User: The target is NrdH-redoxin from Actinomycetota: MPPLPPRVVLYGRDGCHLCDTAREIVEAVCAEQRVTWTEVDVDDDPTGALASEYGDYVPVVTVDGVQQGFWQVDGARLAKALARRRVSG

The starting nanobody, numbered sequentially along its chain, is: DVQLVESGGGVVQPGGSLRLSCVASGYIFSIYFMGWYRQAPGKEREKVAHIEDNGVIRYADSAKGRFTISRDESKNTVYLQMNSLRPEDTAAYYCRAADYLLEKEYWGQGTLVTVSS

Computed backbone of the complex, before any changes:
Amino acid sequence: MPPLPPRVVLYGRDGCHLCDTAREIVEAVCAEQRVTWTEVDVDDDPTGALASEYGDYVPVVTVDGVQQGFWQVDGARLAKALARRRVSG
Amino acid sequence: DVQLVESGGGVVQPGGSLRLSCVASGYIFSIYFMGWYRQAPGKEREKVAHIEDNGVIRYADSAKGRFTISRDESKNTVYLQMNSLRPEDTAAYYCRAADYLLEKEYWGQGTLVTVSS
Repeated sequence: MPPLPPRVVLYGRDGCHLCDTAREIVEAVCAEQRVTWTEVDVDDDPTGALASEYGDYVPVVTVDGVQQGFWQVDGARLAKALARRRVSG
Repeated sequence: DVQLVESGGGVVQPGGSLRLSCVASGYIFSIYFMGWYRQAPGKEREKVAHIEDNGVIRYADSAKGRFTISRDESKNTVYLQMNSLRPEDTAAYYCRAADYLLEKEYWGQGTLVTVSS
């Protein structure tokens, strides 16, 4: 069976200083909670959909597909969202 | 209270140039970016360009090579120099600013750009 996708996605882009701060927060919280996370560069989407949806709001953090914050990522809020069990579809 | 006031729109022939200005009145303490969006009749509003607090500039593909965004030293005024204008650039152009600590966005009322012969 394929592995489950990472619970946390950080949407960002190159040269984004708020994204650098968010990355540090996401890394620390995910390590503490023992969950996997990944980063997606919104400009790497050839369809343009991610850049259109998230580009002005990067960094955007989602947990299990649900947006938890943008611009100023709150580590406590992220940790609280991760305390919930993963819901499988 | 923050307001954005655009100016510089008008009617110009294809191949012509216009310079838009946007002045922010009031304080935006934690500016993330200021920039320009446009909306043509019957179309969705789209990004044109913005400049971030650290000086990073981002352009939409449609603007690259033809438009230049800049700002003054106070960071309360942004400009859009539009060269080689085409009929498809006809739109209302809106100034936008974002305050990342307040998670608040500000929009101007727009300035109309018409490119026609």

Reply: All structures and outcomes here are computed predictions, and none comes from an assay.

User: The first step pairs F29S with E105L. The binder's Phe29 in CDR1 has no steady contact; its Glu105 in CDR3 hydrogen-bonds to target Tyr57 and lies against Tyr57 and Trp71. How would these edits change engagement?

Reply: They strengthen predicted engagement, and this becomes the parent sequence for further edits. Ser29 makes no lasting contact, while Leu105 keeps both aromatic neighbours without the hydrogen bond. Binder Tyr32 also loses a hydrogen bond to the target's Val58 backbone. Leucine plausibly suits the rings better than a carboxylate, though neither edit is tested alone.

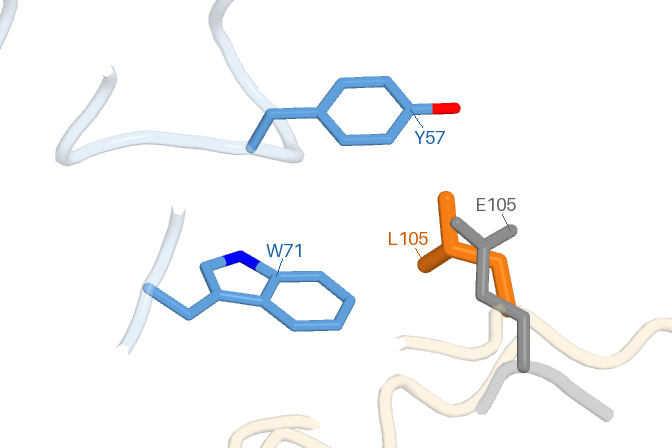
E105L beside target Tyr57 and Trp71, with the old side chain gray, the new one orange and target residues blue. Dashes in these pictures mark polar contacts in a single prediction; a bond that most other predictions lack is treated as absent in the text.

User: Does L105P, replacing that leucine against target Tyr57 and Trp71, reduce binding?

Reply: Yes, predicted binding falls sharply, and no reliable pose emerges. Proline probably lacks leucine's reach and may distort the backbone.

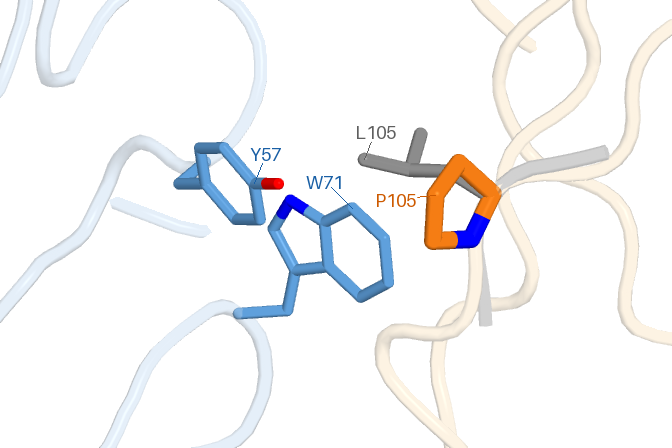
L105P overlaid on the parent's pose, near target Tyr57 and Trp71.

User: Binder Asn54 in CDR2 rests against target His17. Does N54D improve complementarity?

Reply: Yes, modelled binding improves, and the edit joins the parent sequence. Asp54 keeps the same contact. Its negative charge may suit the histidine, although no new bond appears.

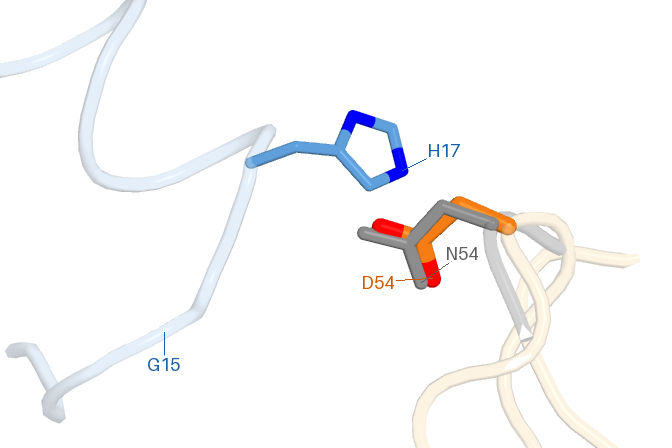
N54D with target Gly15 and His17.

User: I'm deciding whether to order R96H. Binder Arg96 in CDR3 forms a salt bridge with target Asp56. Does the variant bind better or worse than the parent sequence?

Reply: Much worse, by prediction. His96 hydrogen-bonds to Asp56, but the salt bridge is gone. Shorter and mostly neutral, histidine is likely a poor partner for that acid.

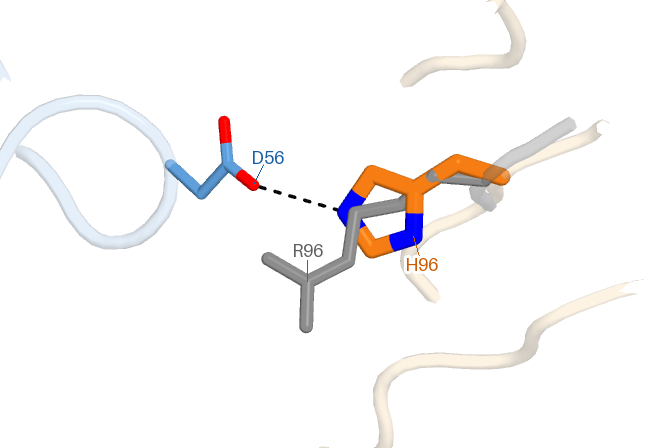
R96H with target Asp56.

User: Binder Phe33 in CDR1 presses on target Asp56, and binder Asp54 on target His17. How would F33Y with D54T change engagement?

Reply: The pair greatly weakens computed engagement. Tyr33 trades its packing for a hydrogen bond to the Asp56 backbone, and Thr54 still touches His17. The lost packing or the lost charge could be responsible.

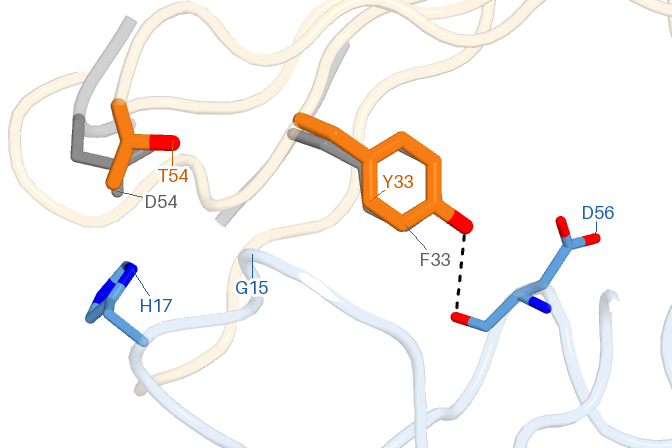
F33Y and D54T with target Gly15, His17 and Asp56.

User: Binder Tyr32 in CDR1 sits against target Leu18 and Trp71. Does Y32F reduce binding?

Reply: Yes, it is predicted to. Phe32 keeps both contacts, but the binder's framework Tyr37 stops packing against target Asp56. The hydroxyl may help seat the binder, though the contacts don't show how.

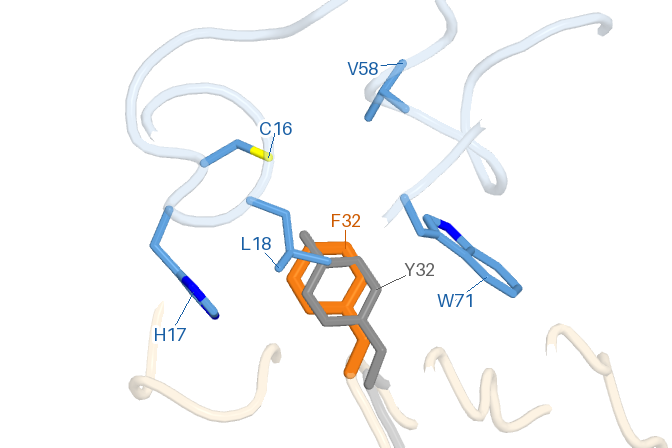
Y32F with target Cys16, His17, Leu18, Val58 and Trp71.

User: In the binder's CDR3, Ala98 touches target Trp71, and Leu105 touches Tyr57 and Trp71. Does A98W with L105V improve complementarity?

Reply: No, predicted binding worsens greatly, with no dependable placement. Tryptophan may crowd Trp71 and valine may fall short of the rings, but their effects can't be separated here.

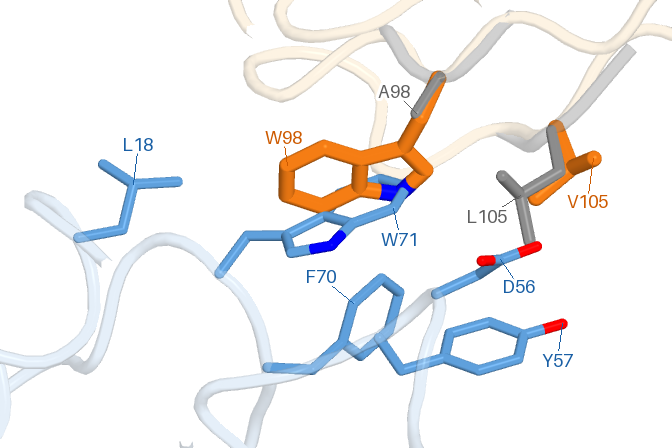
A98W and L105V overlaid on the parent's pose, near target Leu18, Asp56, Tyr57, Phe70 and Trp71.

User: Suppose I order A98V alone, at that contact with target Trp71. Is it better or worse than the parent sequence?

Reply: Far worse in the models, which find no convincing pose. Valine adds only two methyl groups, so the space beside Trp71 appears very tight.

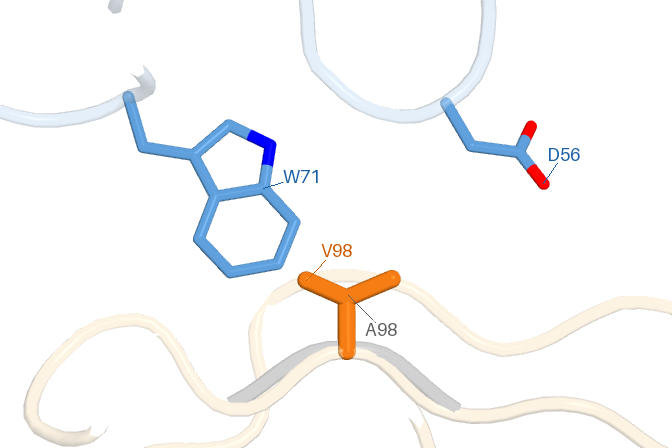
A98V overlaid on the parent's pose, near target Asp56 and Trp71.

User: Binder Asp53 in CDR2 hydrogen-bonds to target His17. How would D53A change engagement?

Reply: It weakens predicted engagement. Ala53 has no steady contact, and binder Asp54 and Tyr37 lose their packing on target His17 and Asp56, respectively. Binder Tyr100 gains contact with target Leu18 and a backbone hydrogen bond to Gln72, apparently too little to replace the hold on His17.

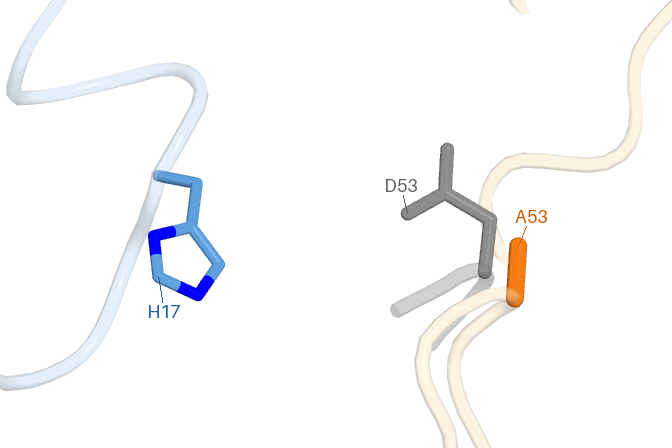
D53A with target His17.

User: Binder Arg58 in CDR2 lies along target Arg13, despite their like charges, and hydrogen-bonds to the backbone of Asp14 and Gly15. Does R58T reduce binding?

Reply: Yes, the expected drop is large. Thr58 makes no lasting contact, and binder Tyr37 again loses its packing on target Asp56. Threonine seems too short to reach the loop.

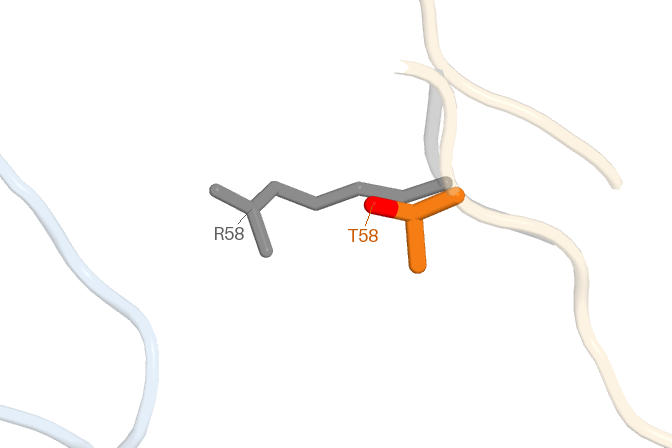
R58T with the parent binder laid onto the new pose and no target residue close enough to draw.

User: Does R58Y, putting a ring at that contact with target Arg13, Asp14 and Gly15, improve complementarity?

Reply: No, computed binding is much worse. Tyr58 only grazes target Asp43. Binder Tyr32 and Val56 gain contacts with target His17 and Gly15, respectively, while binder Lys47 nears the like-charged target Arg13. A ring presumably can't reproduce arginine's backbone hydrogen bonds.

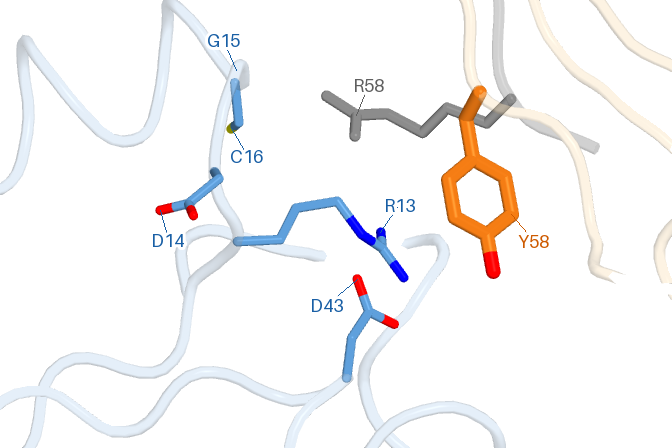
R58Y with target Arg13, Asp14, Gly15, Cys16 and Asp43.

User: Binder Tyr100 in CDR3 leans on target Trp71 and Gln72. If I order Y100R, does it bind better or worse than the parent sequence?

Reply: Much worse, the predictions say, and its position on the target is uncertain. A flexible, charged chain probably covers Trp71 less well than an aromatic ring.

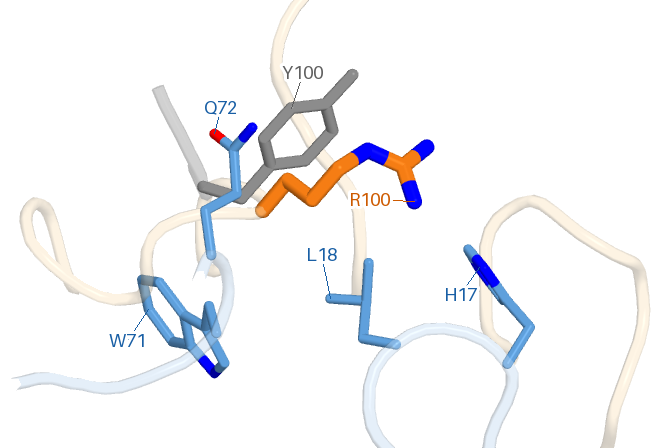
Y100R overlaid on the parent's pose, near target His17, Leu18, Trp71 and Gln72.

User: How would D53N, at the binder's hydrogen bond to target His17, change engagement?

Reply: Modelled engagement weakens. Asn53 holds no steady contact, although binder Tyr100 gains a backbone hydrogen bond to target Gln72. Both alanine and the similarly sized asparagine lose His17, suggesting that the negative charge matters.

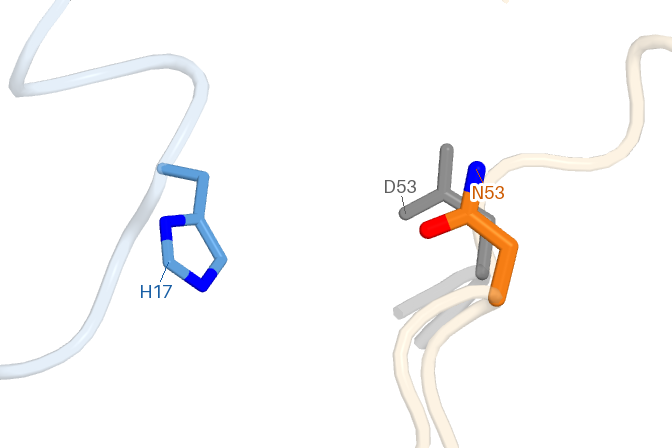
D53N with target His17.

User: Does F33K, replacing the binder's ring against target Asp56, reduce binding?

Reply: Yes, predicted binding drops steeply, leaving no trustworthy pose. Lysine could in principle pair with the acid, but this spot seems to need phenylalanine's flat, nonpolar surface.

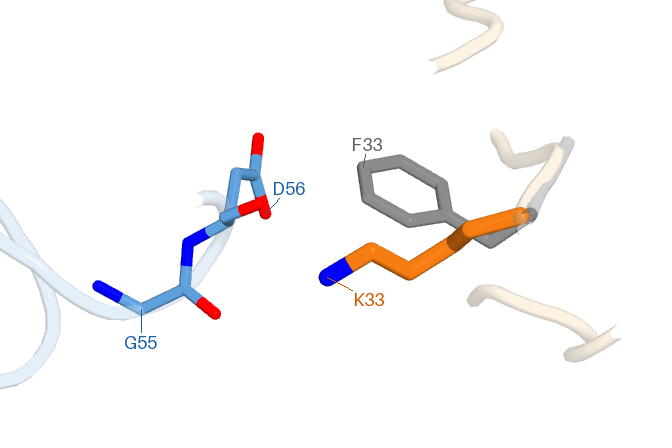
F33K overlaid on the parent's pose, near target Gly55 and Asp56.

User: Binder Val56 in CDR2 just brushes target Gly15, and binder Leu105 lies against target Tyr57 and Trp71. Does V56T with L105A improve complementarity?

Reply: No, expected binding worsens greatly, with no well-defined complex. Alanine would leave the rings less covered, a likely cause, but V56T may contribute too.

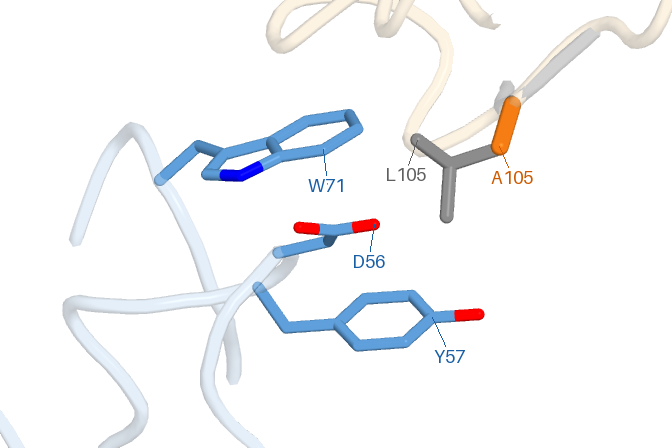
L105A overlaid on the parent's pose, near target Asp56, Tyr57 and Trp71.

User: I'm considering ordering R58K, where the binder's arginine meets target Arg13 and the Asp14 and Gly15 backbone. Is it better or worse than the parent sequence?

Reply: Far worse, as computed. Lys58 only skims Asp14, while binder Tyr32 gains contact with target His17. Positive charge alone seems insufficient: all three replacements lack the flat guanidinium group that can stack on Arg13 and donate several hydrogen bonds.

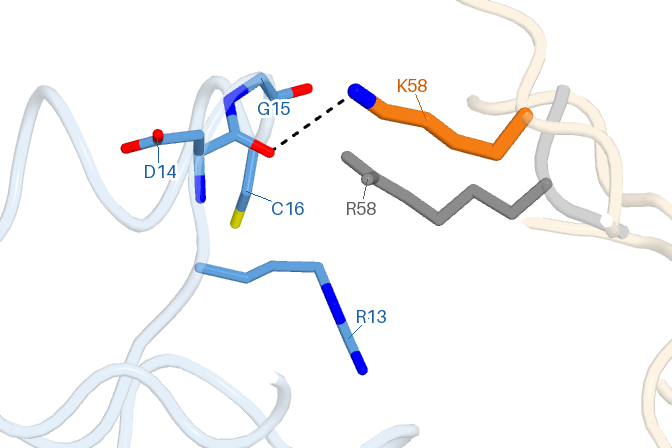
R58K with target Arg13, Asp14, Gly15 and Cys16.

User: Binder Glu103 in CDR3 rests on target Phe70. How would E103Q change engagement?

Reply: It strengthens predicted engagement and enters the parent sequence. Gln103 still touches Phe70, adds a hydrogen bond to its backbone and reaches Trp71. The amide can donate a hydrogen bond where the carboxylate cannot, and being neutral probably helps beside the rings.

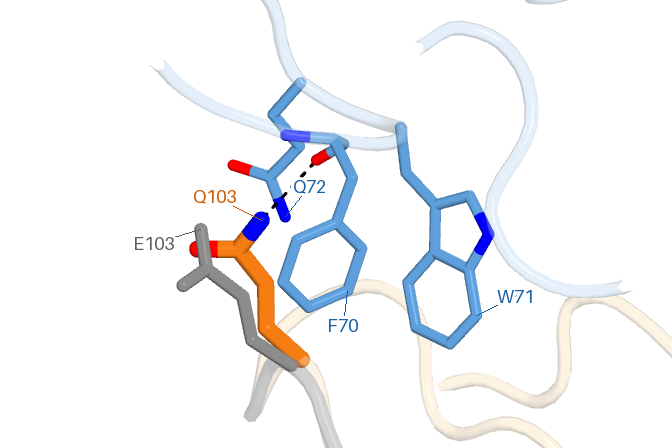
E103Q with target Phe70, Trp71 and Gln72.

User: With Gln103 in place, binder Ala98 still touches target Trp71. Does A98V reduce binding now?

Reply: Yes, modelled binding again falls sharply, without a credible pose. The space seems no more tolerant of a branched side chain than before.

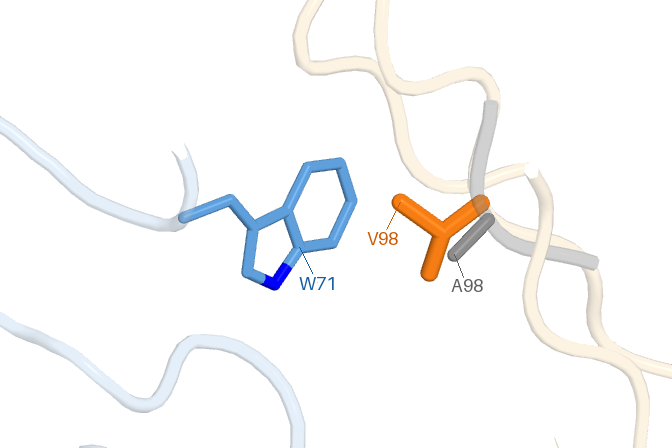
A98V overlaid on the updated parent's pose, near target Trp71.

User: Binder Asp99 in CDR3 makes only glancing contact with target Trp71. Does D99K improve complementarity?

Reply: No, predicted binding is far worse, and no pose is reliable. So slight a contact doesn't explain this; the charge reversal may unsettle CDR3.

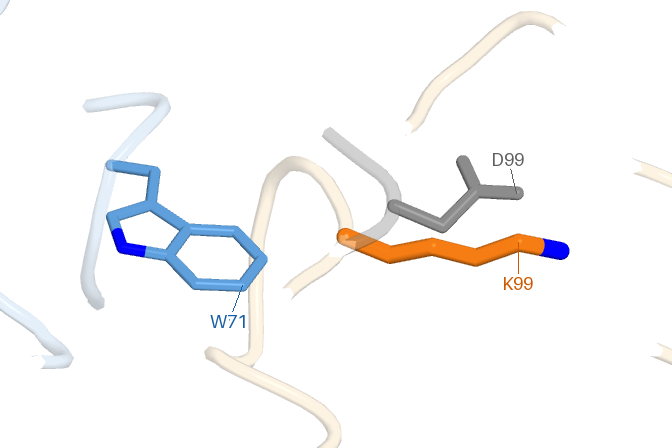
D99K overlaid on the parent's pose, near target Trp71.

User: Which design comes out best overall?

Reply: The one carrying F29S, N54D, E103Q and E105L. It is predicted to bind far better than the start, with moderate confidence in its interface.

Its sequence is: DVQLVESGGGVVQPGGSLRLSCVASGYISSIYFMGWYRQAPGKEREKVAHIEDDGVIRYADSAKGRFTISRDESKNTVYLQMNSLRPEDTAAYYCRAADYLLQKLYWGQGTLVTVSS

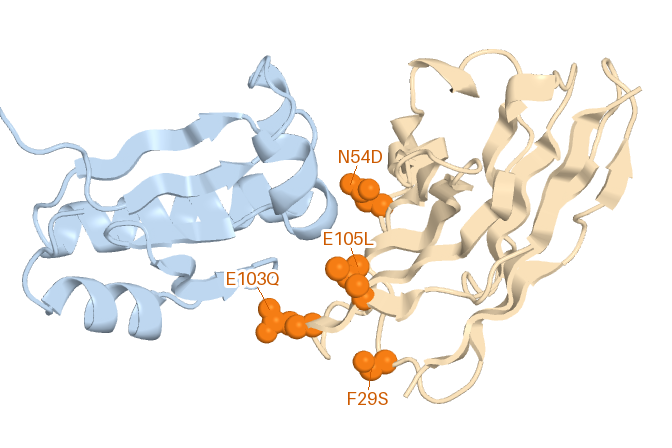
The final complex, with the target pale blue, the binder pale orange and side chains that differ from the start as orange spheres.

User: What does this target want from a binder?

Reply: The predictions favor close, uncharged cover around the target's Leu18, Tyr57, Phe70 and Trp71. The binder supplies it with tyrosines at 32 and 100, a small alanine at 98, glutamine at 103 to bond with the Phe70 backbone, and leucine at 105.

Polar sites appear to need specific partners. Target Asp56 forms salt bridges with binder Arg96 and framework Lys47, hydrogen-bonds to Tyr37 and lies against Phe33. Target His17 favors aspartates at binder positions 53 and 54, and the target loop from Arg13 to Gly15 favors arginine at binder position 58.

In the binder, the models argue against extra bulk at 98, proline at 105, removing the charge at 53, histidine at 96, and putting positive residues at 33, 99 or 100. Shorter side chains at 105 are suspect, though tested only alongside other edits. Even conservative swaps such as Y32F and R58K are predicted to cost binding.